# A two-helix minibinder on a probable phosphotransbutyrylase

The surface covered by this binder is a helical patch of a probable phosphotransbutyrylase from Sporomusa, where aliphatic and aromatic side chains lie among polar and charged ones. The binder has 68 residues and lays two helices against the patch. All structures and changes in binding described here are predicted, not measured.

Target sequence: MTERLVAKYNGLVRKAAHSTIYFLLGVLLTRSLRISGMKGKKIYFWALLFCLVYAASDELHQVLVAAGRSGQLSDVLLDTAGAGVGIGVYQLFSRK

Starting binder: QHFIKEFRKSLLYSALFFVYLNDVKLLNRAKRRAEENPGAEGEARRAEFELEITIIIAYFIIIAHEYQ

Co-folded model of the target and the binder:
Amino acid sequence: MTERLVAKYNGLVRKAAHSTIYFLLGVLLTRSLRISGMKGKKIYFWALLFCLVYAASDELHQVLVAAGRSGQLSDVLLDTAGAGVGIGVYQLFSRK
Amino acid sequence: QHFIKEFRKSLLYSALFFVYLNDVKLLNRAKRRAEENPGAEGEARRAEFELEITIIIAYFIIIAHEYQ
């Protein structure tokens, strides 16, 4: 019981930390694209695209390094969602 | 595996460098406006603070990525 809880906790912490990194990256990219002169919905598209591509490449790397199976599509989705939240938070604050 | 790791590192550093360059651009613009218009001095201070925050966040992202 306790060993399983520790393993789950470590996995959750790692996923949360990973998603937090993508949240921060999304905020920085969105802000940077706006400073560079990009306007409108293109900002969200390119910021999300980069984060998605980077998250997918991270999952590919884990699959290639780990002898086990399964790229975890849920991890890519979680990381992309974190980036999306960051993009949205920035947009809400930038409206003020 | 080694190649992909290096490729991903290049992508991350390029993105963060792009972010840094744009923050520096914003700061330089704000400083020029403050020289021409005293009312824009607050903009320059804000841009400087944001650059400092950006550097800290970029450093955190780099370190966190290295520990994966």

Mutations always refer to the binder. Each mutant is made from, and compared with, the parent sequence, meaning the best design up to that point.

## Around target R31 and I35

The first mutant combines K5R and E50R. Binder K5, on helix 1, only grazes target H61, while binder E50, on helix 2, forms a salt bridge with target R31. Once these mutations are made, the predicted interaction is undermined. Position 5 remains peripheral, but the arginine at 50 lies against target R31, so the likely cause is attraction turned into repulsion.

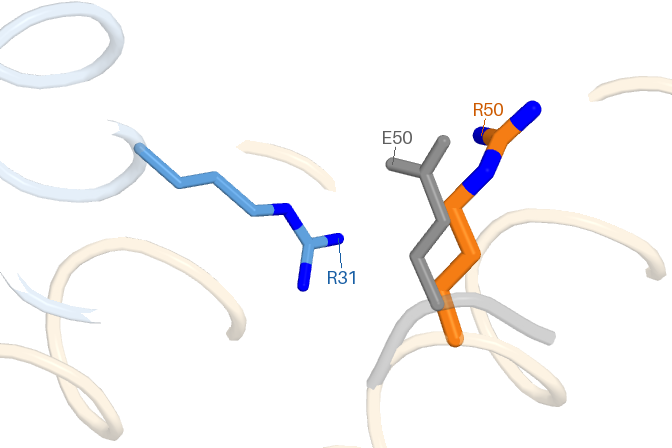
E50R beside target R31, with the old side chain gray, the new one orange and the target blue. Only one of the repeated predictions is pictured each time, with dashes for its possible hydrogen bonds; the discussion ignores those that don't recur across predictions.

N22G removes a helix 1 side chain that hydrogen-bonds to target S32 and rests on target I35 and S36. After this mutation, the binder is expected to lose affinity relative to the parent sequence. Glycine scarcely reaches target I35, and its flexibility may also unsettle the helix.

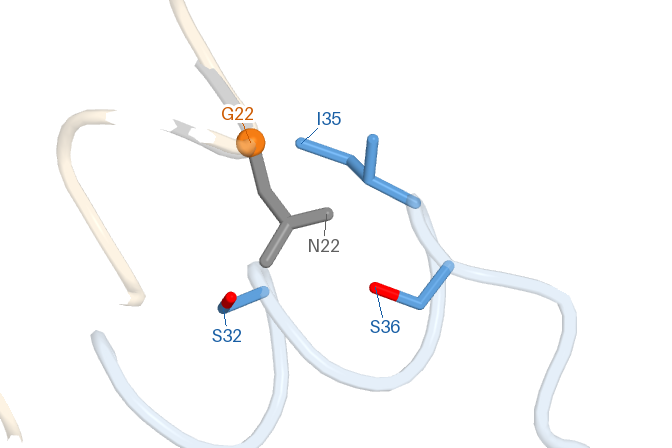
N22G with target S32, I35 and S36.

The binder is altered by L26K, at a helix 1 leucine that leans on target I35. Its modelled grip stays about as it was, and the mutation is not kept. Lysine's hydrocarbon stem probably stands in for leucine against target I35, and its charge nears target R31 without evident cost.

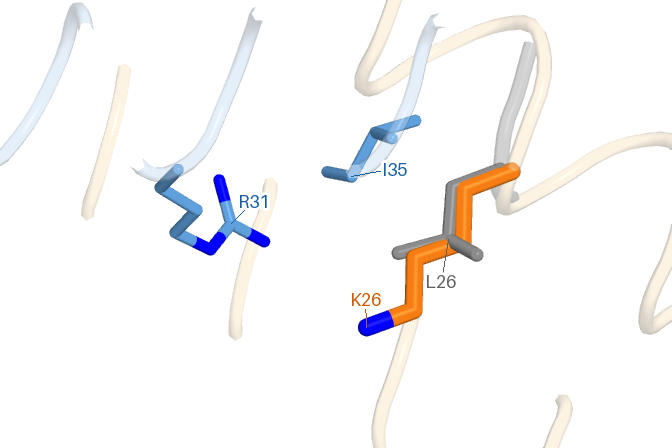
L26K with target R31 and I35.

## Target Y54 and the helix bearing I21

L11W and F60W replace a helix 1 leucine lying against target F50 and Y54 and a helix 2 phenylalanine touching target L24. Once both are made, the computed interaction is weakened. Binder W11 keeps the same partners, W60 finds no stable contact, and hydrogen bonds to target S57 and R31 disappear elsewhere. The bulky rings may shift the helices, though neither can be blamed alone.

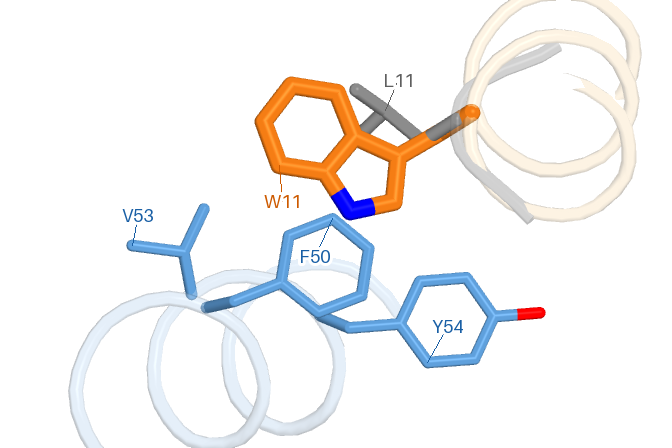
L11W with target F50, V53 and Y54.

H65Q changes a histidine near the end of helix 2 that touches and hydrogen-bonds to target Y54. After this mutation, the binder shows a predicted gain in affinity, and the mutant becomes the parent sequence. Glutamine preserves both interactions, while binder F60 now reaches target I21. A flexible amide may let the helix settle more closely than a rigid ring does.

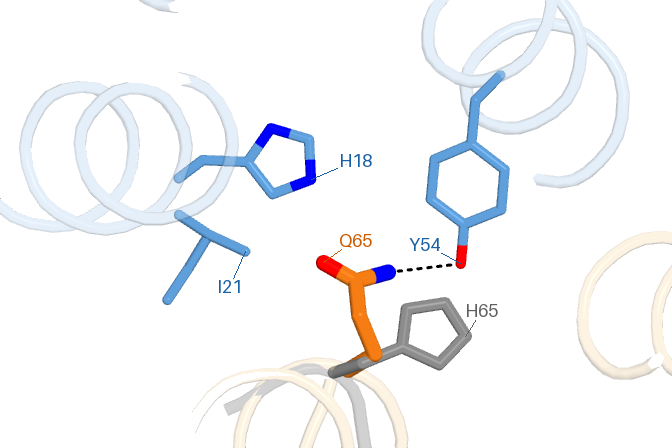
H65Q with target H18, I21 and Y54.

The next mutant carries I61V and Q68M. Binder I61, on helix 2, sits against target I21 and L24, and binder Q68, at the chain's end, hydrogen-bonds to target H18. The predicted grip is loosened. Valine only brushes isoleucine's partners, while methionine meets target A17, H18 and I21 without the hydrogen bond. Either loss could be responsible.

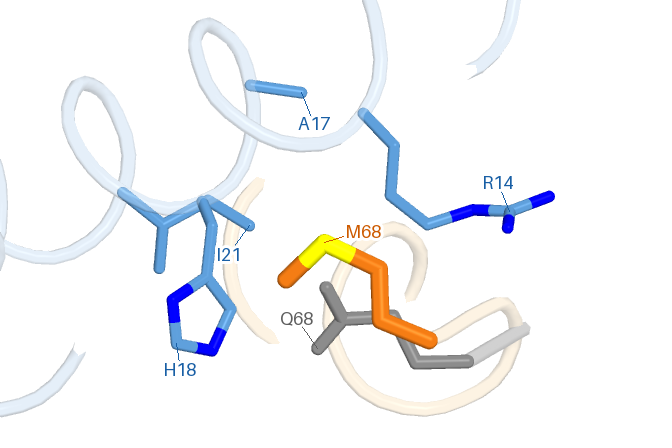
Q68M with target R14, A17, H18 and I21.

## Along binder helix 1

I4M replaces an isoleucine that rests on target H61 and L64. Once it is made, the modelled interaction is essentially preserved, and the parent sequence stands. Methionine contacts target L60 and H61, apparently trading one leucine for another of similar value.

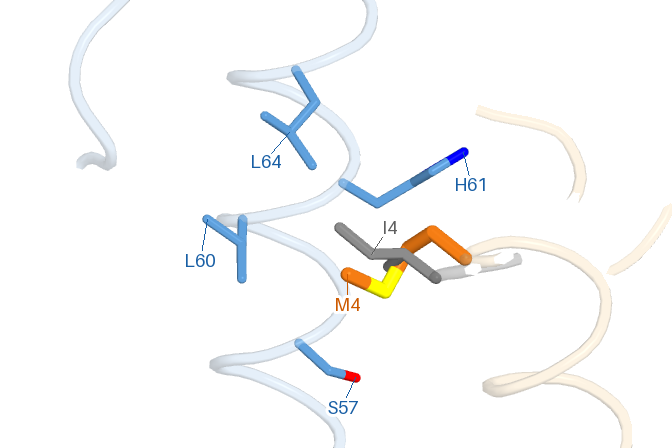
I4M with target S57, L60, H61 and L64.

R29S comes with A58I on helix 2. Binder R29 hydrogen-bonds to the backbone of target I35, and binder A58 skims target L28. After both mutations, expected affinity is on a par with the parent sequence, and neither is retained. Serine loses the contact and isoleucine still only skims, which suggests that the backbone bond is dispensable.

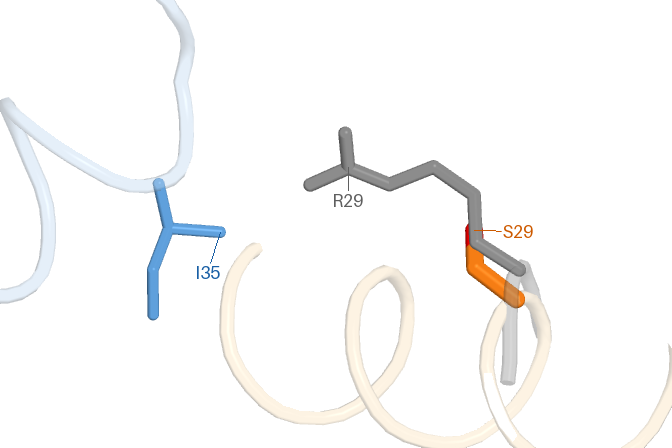
R29S with target I35.

The binder is altered by Q1V and I4F, where the terminal glutamine lightly touches target H61 and L64 and the isoleucine lies more fully against them. Its computed grip is thereby loosened. Valine stays marginal, phenylalanine meets target S57, L60 and H61, and binder L11 and F60 lose target Y54 and I21, respectively. A rigid ring may fit less easily than flexible methionine, although the pair does not isolate it.

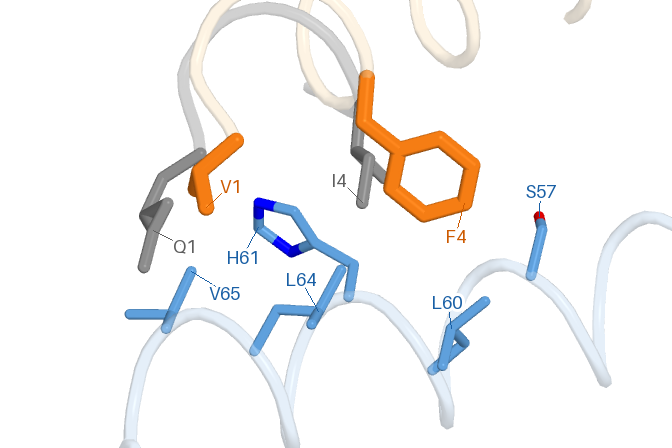
I4F and Q1V with target S57, L60, H61, L64 and V65.

F18Y and F60M change two phenylalanines, the first against target S32 and L33, the second against target I21 and L24. Once they are made, the predicted interaction remains much as in the parent sequence, which is retained. Tyrosine keeps target L33 and hydrogen-bonds to target S36, while methionine hardly reaches target L24. A gain may offset a loss, or both may matter little.

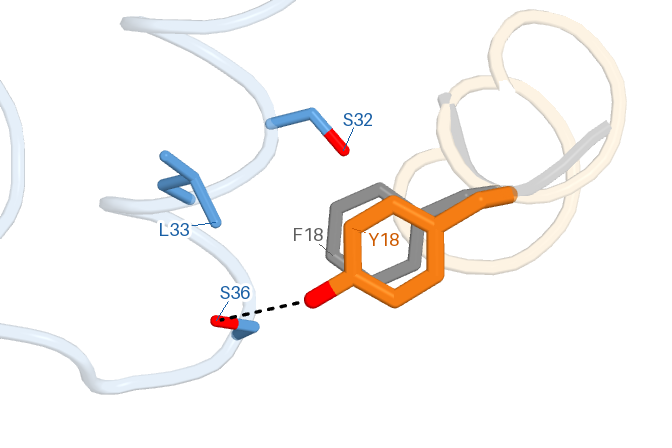
F18Y with target S32, L33 and S36.

E36R reverses the charge of a helix 1 residue with no lasting target contact. After the mutation, predicted affinity is about level with the parent sequence, and glutamate stays. Arginine finds no partner either, probably because the site is too far from the target.

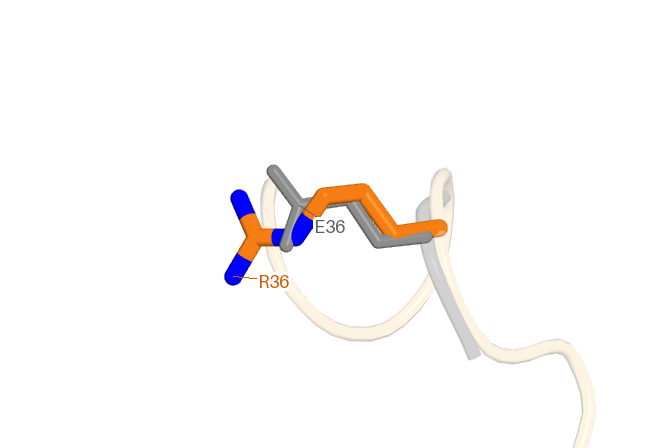
E36R, with no target residue near enough to draw.

K5A and L51Y alter a lysine that grazes target H61 and a helix 2 leucine with no settled target contact. The modelled grip is tightened, and both mutations pass into the parent sequence. Neither new side chain adds a contact, so there is no direct explanation. Elsewhere, binder F7, R8 and Q65 gain target S57, H61 and I21, respectively, while R8 loses its hydrogen bond to target S57. The binder may have reseated itself.

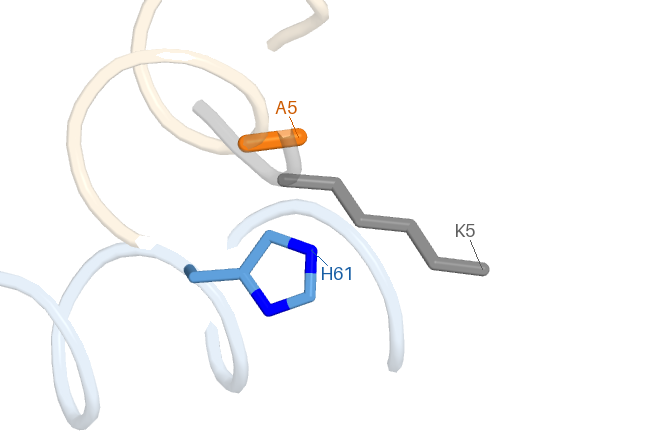
K5A with target H61.

L26K is tried on this new background, where the leucine still leans on target I35. Once it is made, the computed interaction is preserved, and the mutation is again set aside. Lysine holds target I35 and approaches target R31 as before, suggesting that a hydrocarbon stem suffices here.

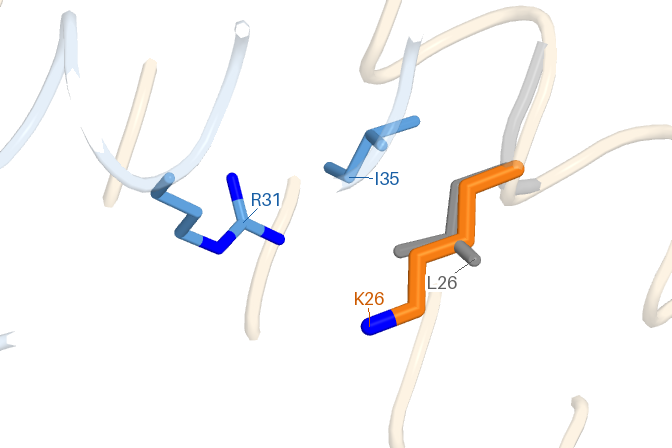
L26K with target R31 and I35.

## The central patch and its polar borders

V19M and I57W enlarge a helix 1 valine touching target L28 and S32 and a helix 2 isoleucine touching target L24 and L28. After these mutations, the binder shows a predicted loss in affinity. Methionine adds target L29, but tryptophan gives up target L28, and binder F60 and I61 lose target L24 and L25, respectively. Extra bulk at either site may prop the surfaces apart.

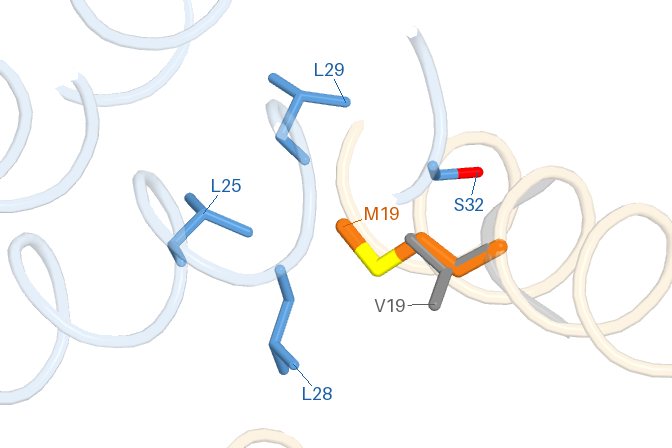
V19M with target L25, L28, L29 and S32.

The binder is altered by A15F and I61F. The alanine, on helix 1, faces target F50, and the isoleucine covers target I21, L24 and L25. The predicted grip is greatly loosened. Binder F15 adds target L25, L28 and L29 and binder F61 keeps its partners, but binder V19 loses target L28 and S32, and binder R8 no longer rests on target Y54. The rings plausibly overfill the interface, making contacts at the expense of other residues.

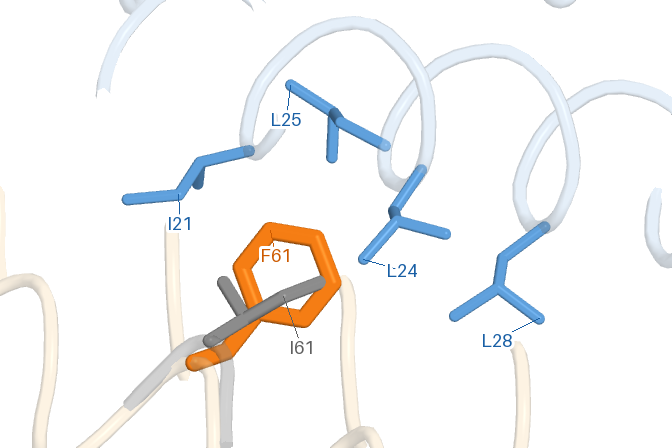
I61F with target I21, L24, L25 and L28.

Q65I replaces a glutamine that now lies against target I21 and Y54 and hydrogen-bonds to target Y54 and D58. Once it is made, the modelled interaction is undermined. Isoleucine keeps the nonpolar contacts but cannot form the hydrogen bonds, which suggests that this site needs a polar tip.

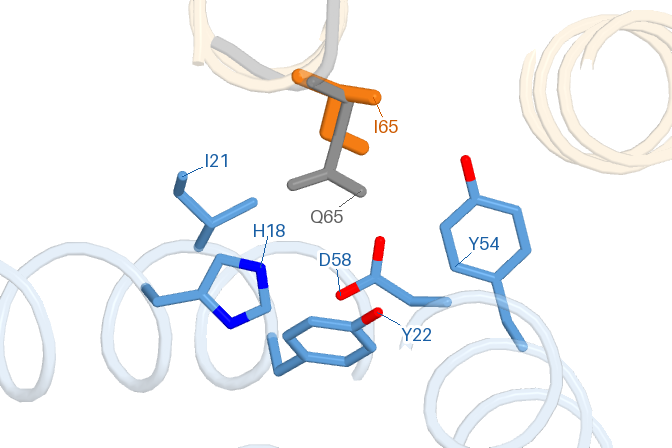
Q65I with target H18, I21, Y22, Y54 and D58.

L11V shortens the leucine lying against target F50 and Y54. After this mutation, expected affinity falls below that of the parent sequence. Valine still touches both rings, but contacts shift elsewhere: binder R8 gains hydrogen bonding to target Y54, while binder I4, F7 and Q65 lose target L60, S57 and I21, respectively. Valine's shorter reach and lower helix propensity may disturb the fit.

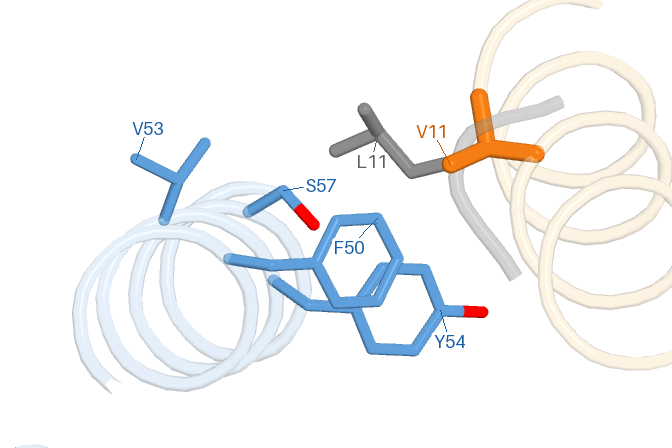
L11V with target F50, V53, Y54 and S57.

Helix 1 is altered by V19A and D23E, at a valine touching target L28 and S32 and an aspartate salt-bridged to target R31. The predicted grip is thereby tightened, and both mutations are kept. Glutamate maintains the bridge, and both it and binder E50 now lie against target R31. Alanine only brushes target S32, and binder N22 and T54 lose their hydrogen bonds to target S32 and R31, respectively. The longer acid, relief of crowding at position 19, or both may account for the gain.

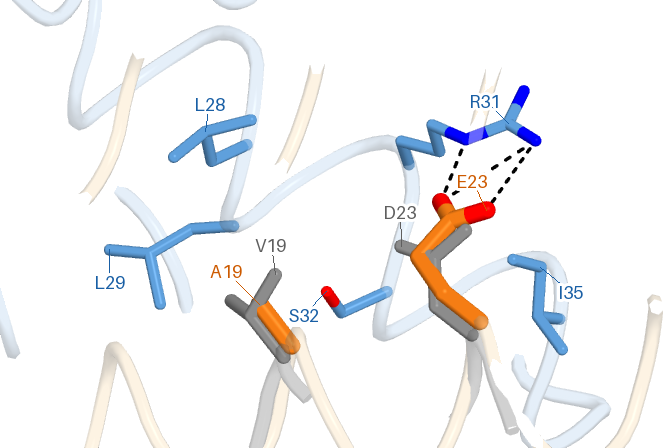
D23E and V19A with target L28, L29, R31, S32 and I35.

## The interface as a whole

The best design carries K5A, V19A, D23E, L51Y and H65Q. It is predicted to bind far better than the starting binder, and its interface is modelled with confidence.

Final binder: QHFIAEFRKSLLYSALFFAYLNEVKLLNRAKRRAEENPGAEGEARRAEFEYEITIIIAYFIIIAQEYQ

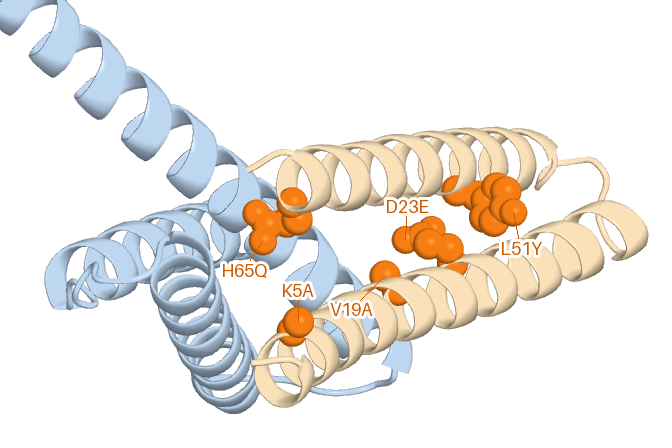
The final complex, with the target pale blue, the binder pale orange and side chains that differ from the start as orange spheres.

The predictions favor a closely fitted nonpolar center of moderate bulk. Binder L11 and A15 face target F50, with the leucine also on target Y54, while binder I57 and I61 cover the stretch from target I21 to L28. Isoleucine or methionine serves at position 4, and positions 26, 29 and 36 tolerate the substitutions tried.

Around that center, they favor matched polar groups: glutamates at binder positions 23 and 50 for target R31, asparagine at 22 beside target S32 and S36, and glutamine at 65 for target Y54 and D58. Binder R8 and Q68 also engage target D58, although neither is tested alone. Alanine at 19 is favored together with E23, as is alanine at 5 with Y51.

The predictions argue against a positive charge at 50, glycine at 22, a purely nonpolar side chain at 65 and shortening at 11 or possibly 61. Above all, they disfavor adding large aromatic rings in the center, even where those rings reach more of the target.